The starting design was a nanobody directed against an HTH cro/C1-type domain-containing protein from Planctomycetota, possibly a single domain of that protein.

Target sequence: MTIERNLGEQPLARLLIQLELSPAQLVRASTEQLNHKMVSRATKGRRLTPSVQGKVLRALNAASGREFQLGQLFTYGPPPRAIGE

Starting nanobody sequence: EVQLVESGGGLVQPGGSLRLSCAASGVDLRAGYMGWFRQAPGKGREFVATHRELNGRSRTNYADSVKGRFTISRDNAGNSVYLQMNSLRAEDTAVYYCLFEISSPYNPYDINIYWGQGTQVTVSS

Backbone model:
């Protein structure tokens, strides 16, 4: 019953491991009231609204100093733009 | 295979300067983001500086805690990236890691992140 709501572990989860960043670091980097539940849902495949997807993206970019795009974090988001933009 | 080797760490007094180097092999640094992270004892890794140049445009980001004191730069001929650290403070004490990130131009989800071994910076009287 929960399988269709669970989109599987998202690319965000792997990025956090590769960058050695914790969900707490995303929460601390956010200026938009991102909390631990939102980050947990983001990594575990719960579909997020576009607004929450954006909050997670901005927190990751702030915490990592990178310019990731939504499609690099979530399998259900818009496709990323071509590299080099 | 990709290898990143940091050097230039050491012990320095507050207010002093150090220059860290990261030499890369197995990869062209122009292909992605280069960066420096640091890790103080008991803490997670913290972003310090990142740099990418593409199509003549440079994108450089610094953590707020180091802006105005640290400068990242790249030497394409030597396939190396540097971190010039000035006005060092005790809170800058950490292991500093070089990082390289590259994604496929044809598959942006295929992201690889490589770390160096780290170099210790200690700022103490």
């Amino acid at each position: 019953m929960t399988i269709e709501r669970n989109l599987g572990e998202q690319p965000l989860a792997r990025l956090l491991i590769q960058l050695e960043l914790s969900p707490a670091q995303l929460v601390r980097a956010s200026t938009e009231q991102l909390n631990h539940k939102m980050v947990s849902r983001a990594t575990k495949g719960r579909r997020l609204t576009p607004s929450v997807q954006g909050k997670v993206l901005r927190a990751l970019n702030a915490a990592s100093g990178r310019e990731f795009q939504l499609g690099q974090l979530f399998t259900y988001g818009p496709p990323p733009r071509a590299i080099g933009e | 295979e990709v290898q990143l080797v940091e050097s230039g760490g050491g012990l320095v007094q507050p207010g002093g300067s150090l220059r860290l180097s990261c030499a890369a092999s197995g990869v062209d640094l122009r292909a992605g983001y280069m960066g420096w992270f640091r890790q103080a004892p008991g803490k997670g890794r913290e972003f310090v500086a990142t740099h990418r140049e593409l199509n003549g445009r440079s994108r450089t980001n610094y953590a707020d805690s180091v802006k105005g004191r640290f400068t990242i730069s790249r030497d394409n001929a030597g396939n190396s990236v540097y971190l010039q650290m000035n006005s060092l403070r005790a809170e800058d004490t950490a292991v500093y890691y070089c990082l390289f990130e590259i994604s496929s131009p044809y598959n942006p989800y295929d992201i690889n992140i490589y770390w160096g071994q780290g170099t210790q910076v200690t700022v103490s009287s």

Residues are numbered sequentially along each chain, without an antibody numbering scheme. All structures and binding outcomes were computed, and none was measured.

The nanobody engaged the target through both its CDRs and its framework. CDR3 residues Ile111 and Ile113, with framework Trp115, covered a target helix bearing Leu15, Gln18 and Leu19. Binder Tyr33, Arg59 and Glu101 met target Arg66 and Glu67, while Phe37, Phe47, Thr50 and Asn61 lay against target Ser64 and Gly65. Framework Arg45 formed a salt bridge with target Glu20, and CDR3 Pro108 and Tyr109 reached target Gln72 and Pro80. This design was the first incumbent, the running best from which each variant was made.

## Positions 52 and 103

The first variant combined Arg52→Ile in CDR2 with Ser103→Phe in CDR3. Both original residues grazed target Ile83, and the serine also brushed Gln72. Predicted binding was weaker. No reliable pose emerged, and the effects of the two hydrophobic replacements could not be separated.

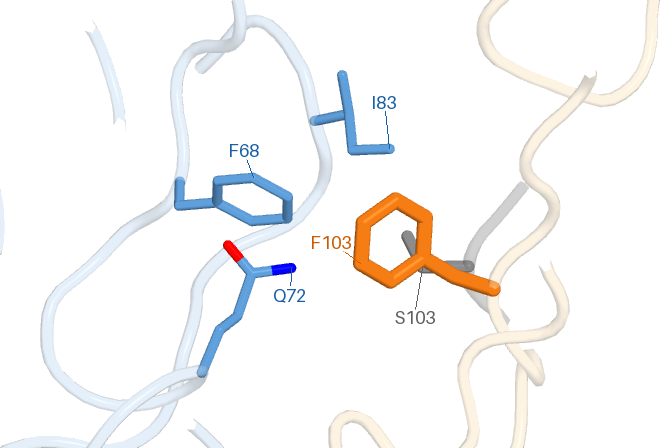
Ser103→Phe beside target Phe68, Gln72 and Ile83, with the old side chain gray, the new one orange and target residues blue. In every panel, a dashed line is a polar contact in that particular model; some don't hold up in repeat predictions, and the text doesn't count them.

## Position 105

Pro105→Leu replaced a CDR3 proline that only skimmed target Ile83. The edit was predicted to be harmless, with no gain to displace the incumbent. Leucine found no consistent partner, which probably explained its neutrality in this setting.

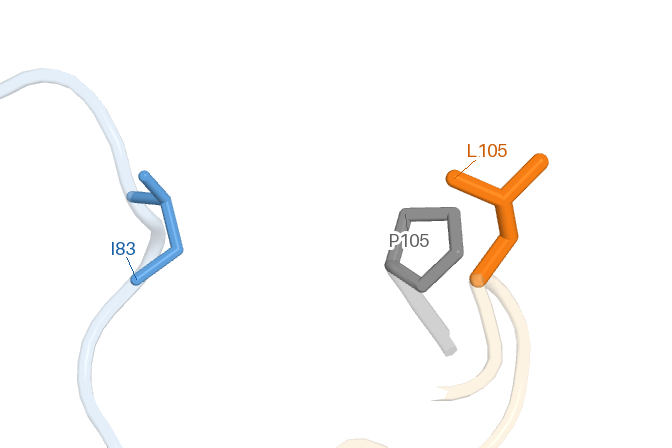
Pro105→Leu near target Ile83.

## Position 113

Ile113→Leu altered a CDR3 side chain resting on target Gln18 and Leu19. The variant was a poorer predicted binder and could not be placed with confidence. Since the two residues are isomers, this helical surface seemed sensitive to shape, perhaps preferring isoleucine's branch close to the backbone.

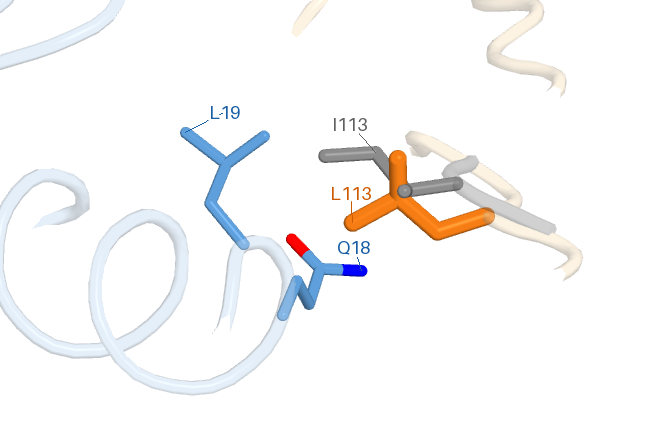
Ile113→Leu against target Gln18 and Leu19.

## Positions 54 and 101

Leu54→Arg changed a CDR2 residue without a stable contact, and Glu101→Met changed a CDR3 residue that lay against target Arg66 and Phe68 and paired with the arginine's charge. Predicted affinity was much lower, and the pose became uncertain. Methionine cannot form that salt bridge, a likely cause, although the added arginine may have contributed.

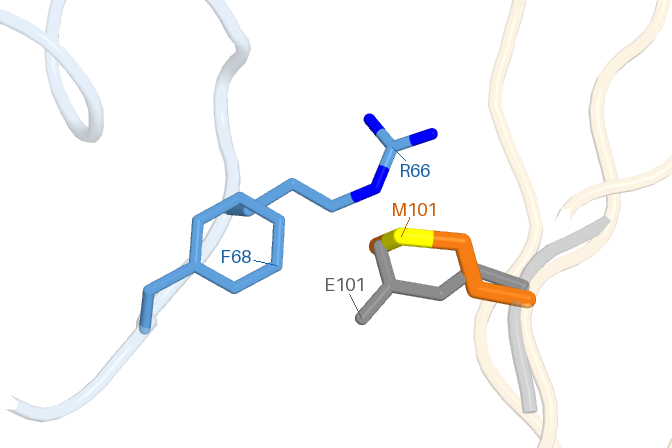
Glu101→Met with target Arg66 and Phe68, the variant superimposed on the earlier design's pose.

## Positions 33 and 109

Tyr33→Met and Tyr109→Glu removed aromatic rings from CDR1 and CDR3. Tyr33 had contacted target Arg66 and hydrogen-bonded to Glu67, while Tyr109 had covered Gly71, Gln72 and Pro80. Together the edits were predicted to be harmful. The model settled on no dependable pose, and the loss of either broad packing surface could have been responsible.

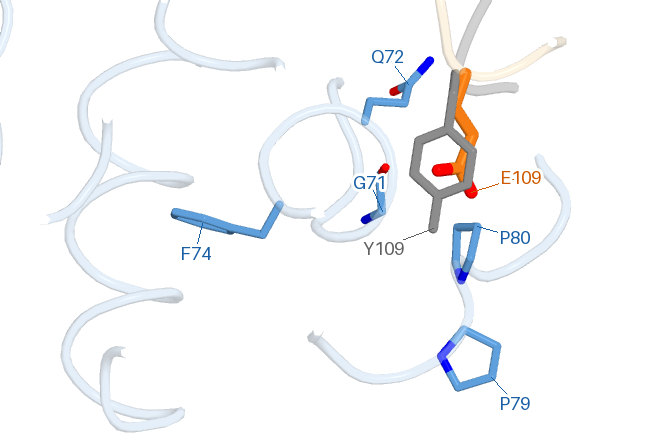
Tyr109→Glu among target Gly71, Gln72, Phe74, Pro79 and Pro80.

## Positions 99 and 112

Leu99→Asn and Asn112→Arg both fell in CDR3, where the leucine had lightly touched target Leu19 and Arg66, and the asparagine Gln18. Predicted binding was stronger, and this variant became the incumbent. Asn99 hydrogen-bonded to Arg66, Arg112 remained marginal to Gln18, and binder Tyr109 lost its packing on Pro80. Giving the target's guanidinium group a polar partner was a plausible benefit, though neither edit was tested alone.

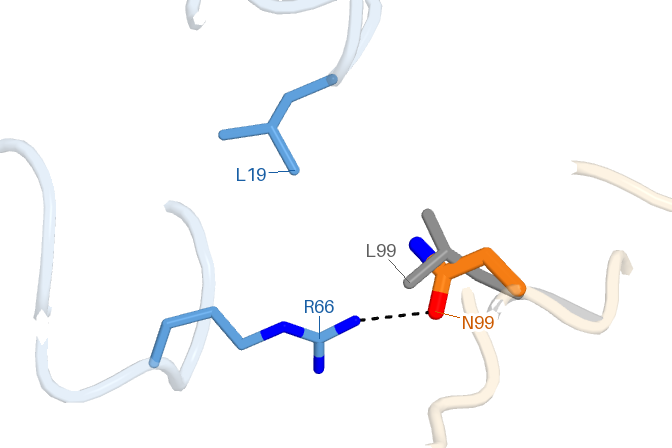
Leu99→Asn with target Leu19 and Arg66.

## Positions 35 and 112

Gly35→Leu added a side chain in CDR1 at the edge of target Arg66, and Arg112→Ile replaced a residue that just reached Gln18. The result was a far poorer predicted binder, without a trustworthy pose. Leucine may have crowded Arg66 while offering no hydrogen bond, but the sparse original contacts did not explain the loss.

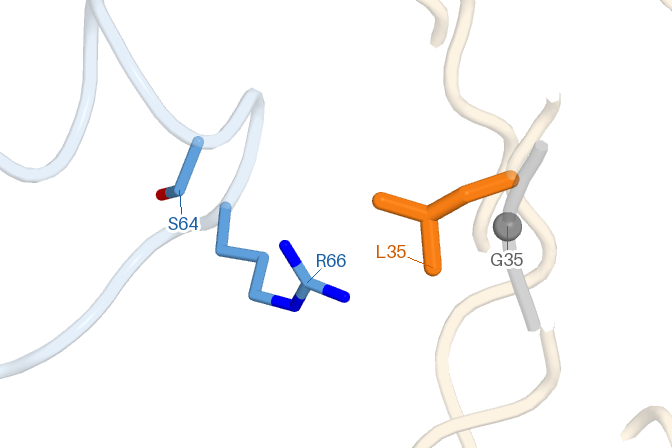
Gly35→Leu near target Ser64 and Arg66.

## Positions 99 and 113

Asn99→Trp replaced the hydrogen-bond partner of target Arg66, and Ile113→Asn the side chain packed on Gln18 and Leu19. Predicted affinity was sharply lower. No convincing pose was found; a bulky ring beside Arg66 and a polar amide over Leu19 could each have disturbed the fit.

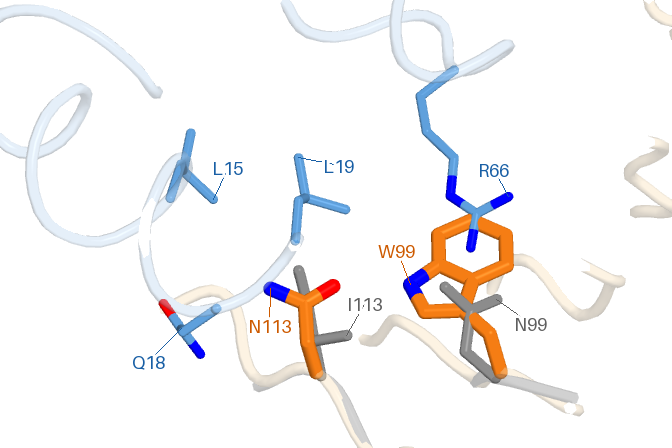
Ile113→Asn and Asn99→Trp with target Leu15, Gln18, Leu19 and Arg66, the variant overlaid on the earlier design's pose.

## Positions 35 and 108

Gly35→Asp again changed the glycine bordering target Arg66, while Pro108→Val removed a CDR3 proline lying against Pro80. The pair was predicted to be very harmful and left the pose unresolved. A negative charge near Arg66 was evidently insufficient here. Partial burial of that charge, or loss of proline's constraint on the loop, may have been costly.

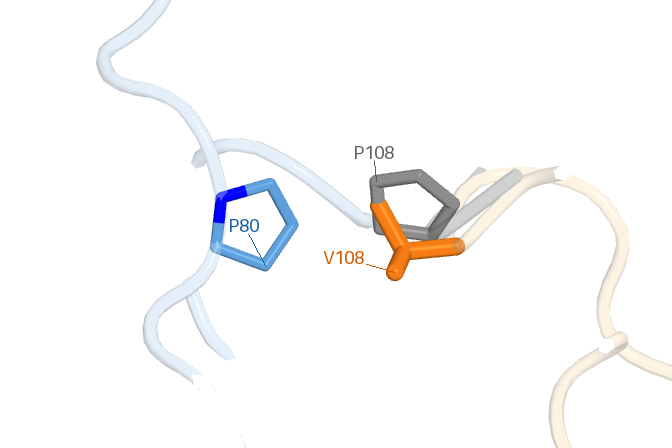
Pro108→Val beside target Pro80.

## Positions 34 and 54

Met34→Glu affected a CDR1 residue with little contact to target Arg66, and Leu54→Tyr a residue that now lay on Ile83 and Gly84. Predicted binding was essentially unchanged, so the incumbent stayed. Glu34 remained peripheral, Tyr54 kept only Gly84, and binder Arg59 gained packing on Glu67. These small shifts may have offset one another.

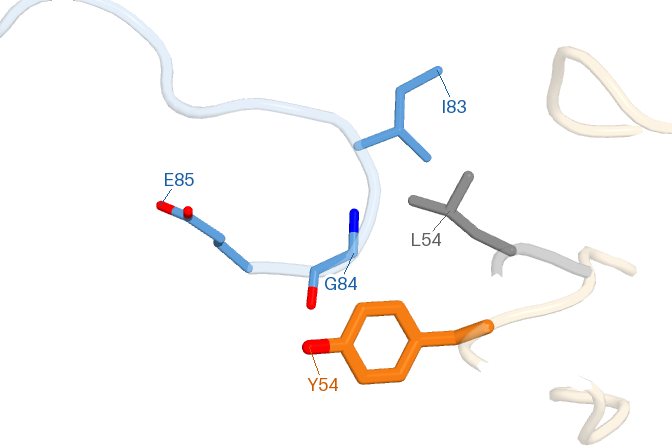
Leu54→Tyr by target Ile83, Gly84 and Glu85.

## Positions 59 and 99

Arg59→Ser removed a CDR2 salt bridge to target Glu67, and Asn99→Asp placed a charge on the residue hydrogen-bonded to Arg66. This variant had lower predicted affinity. Ser59 hydrogen-bonded to Glu67 and Asp99 formed a salt bridge with Arg66, but framework Phe37 came off Ser64. The new ion pair apparently failed to compensate for what was lost.

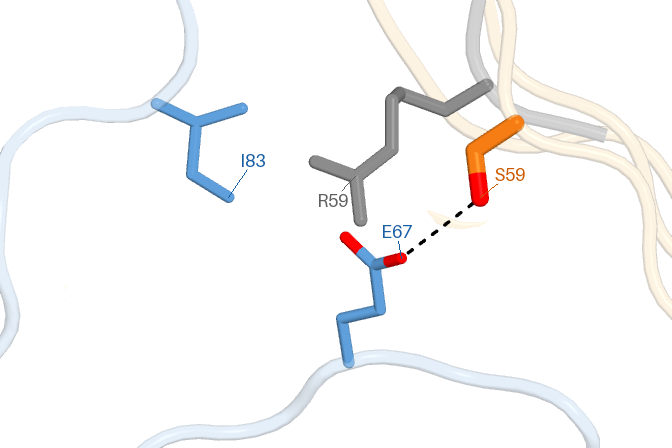
Arg59→Ser with target Glu67 and Ile83.

## Position 52

Arg52→Ile was next made alone, in an incumbent whose arginine packed on target Ile83. It was predicted to be harmful, and no secure pose resulted. A hydrophobic neighbor thus did not guarantee that a hydrophobic replacement would suit; arginine's reach or charge probably mattered.

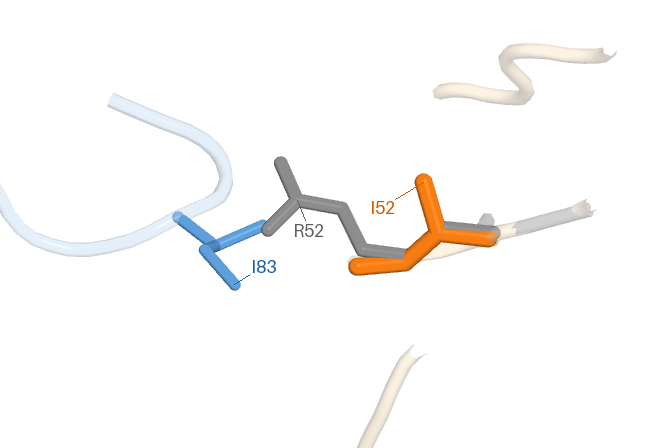
Arg52→Ile near target Ile83.

## Positions 35 and 101

Gly35→Gln extended the residue at the fringe of target Arg66, and Glu101→Asp shortened the acid that bridged to Arg66 and touched Phe68. Predicted binding was much stronger, making this the new incumbent.

Gln35 hydrogen-bonded to the target's Ser64 backbone and packed on Arg66, while Asp101 kept the salt bridge and also packed on that arginine. Binder Tyr106 gained contact with Ala82, and Pro108 with Pro11 and Gln72. The Tyr33 hydrogen bond to Glu67 was lost, as was packing by Phe37 on Ser64 and Thr50 on Gly65. A long neutral amide and a short acid may have enclosed Arg66 more closely, but their contributions were not separated.

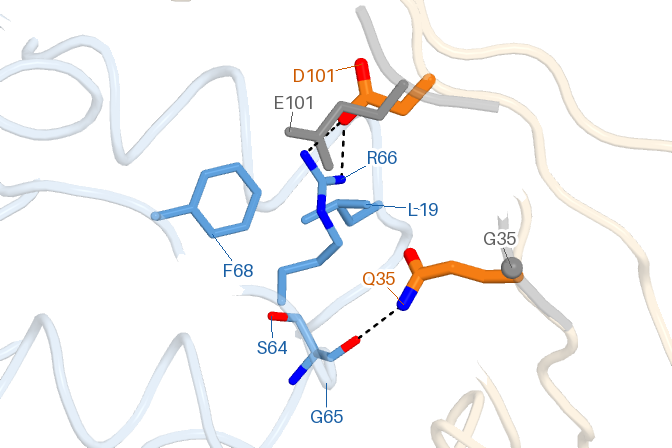
Glu101→Asp and Gly35→Gln among target Leu19, Ser64, Gly65, Arg66 and Phe68.

## Positions 101 and 105

Asp101→Glu lengthened the salt-bridge partner of target Arg66, and Pro105→Leu replaced a proline now skirting Gln72 and Pro80. Predicted affinity was far lower, with no reliable pose. Glutamate had been accommodated alongside Gly35, so any difficulty it caused probably reflected crowding in the presence of Gln35.

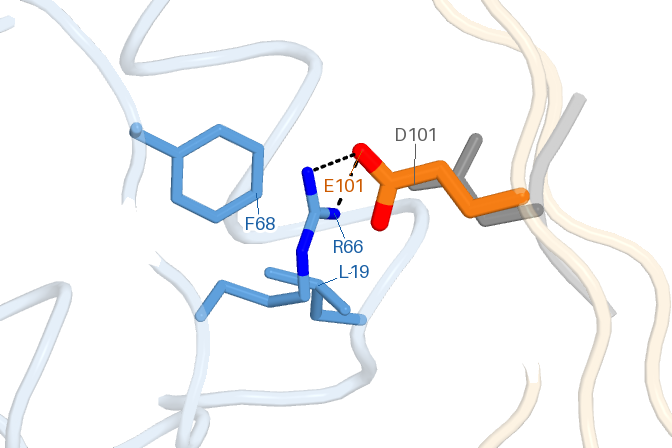
Asp101→Glu with target Leu19, Arg66 and Phe68.

## Position 105 again

Pro105→Leu was then made alone, at the same slight contact with target Gln72 and Pro80. It was predicted to be helpful and was carried forward. Leu105 packed on Gln72, Pro80 and Ala82; binder Leu54 gained Ile83, while Tyr106 released Ala82. The intervening edits had probably brought this surface within reach of a leucine that was neutral earlier. The result also implicated Asp101→Glu in the preceding loss.

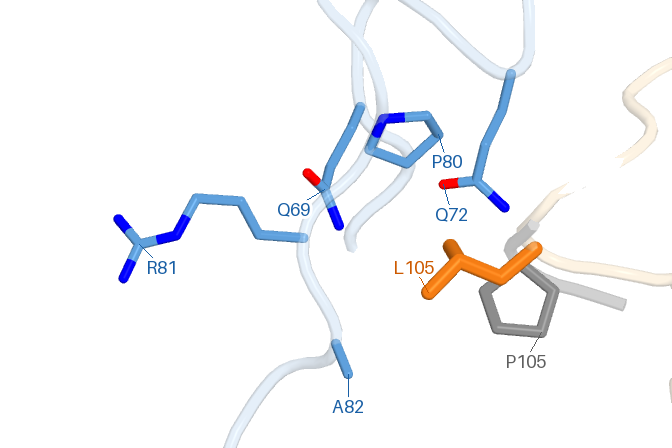
Pro105→Leu among target Gln69, Gln72, Pro80, Arg81 and Ala82.

## Positions 33 and 99

Tyr33→Glu replaced the ring lying on target Arg66, and Asn99→Ile changed a residue that by now only brushed Leu19. The variant was a poorer predicted binder. Glu33 packed on Arg66 and formed a salt bridge with it, Ile99 stayed marginal, and binder Arg52 gained a salt bridge to Glu67 and packing on Ile83. These added contacts did not explain the decline.

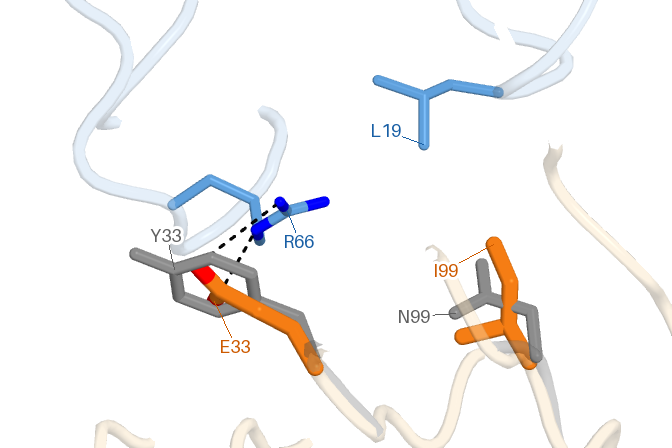
Tyr33→Glu and Asn99→Ile with target Leu19 and Arg66.

## The final design and the target's preferences

The best design carried Gly35→Gln, Leu99→Asn, Glu101→Asp, Pro105→Leu and Asn112→Arg. It was a much better predicted binder than the starting nanobody, with a confidently modelled interface.

Final nanobody sequence: EVQLVESGGGLVQPGGSLRLSCAASGVDLRAGYMQWFRQAPGKGREFVATHRELNGRSRTNYADSVKGRFTISRDNAGNSVYLQMNSLRAEDTAVYYCNFDISSLYNPYDIRIYWGQGTQVTVSS

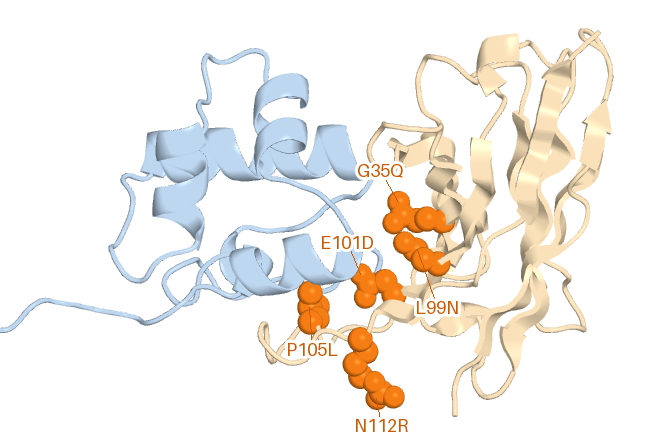
The whole final complex, with the target pale blue, the binder pale orange and side chains that differ from the start shown as orange spheres.

The predictions favored surrounding target Arg66 with an aromatic ring at binder position 33, a long neutral amide at 35 that also bonded to the Ser64 backbone, and a short acid at 101. On the helix spanning target Pro11 to Leu19, they favored hydrophobic packing by Pro108, Tyr109, Ile111, Ile113 and Trp115. Leu105 suited the Gln72, Pro80 and Ala82 surface once Gln35 and Asp101 were present. Arg45, Phe47, Thr50 and Asn61 held their contacts around target Glu20 and Gly65 without being varied.

The clearest changes to avoid were leucine at 113, isoleucine at 52 and glutamate at 101 alongside Gln35. Evidence against leucine or aspartate at 35, and against replacing Tyr33, Asn99, Pro108 or Tyr109, came only from paired edits. Variants that added acids near Arg66 never improved predicted binding, which suggested that fit around this arginine mattered more than additional charge.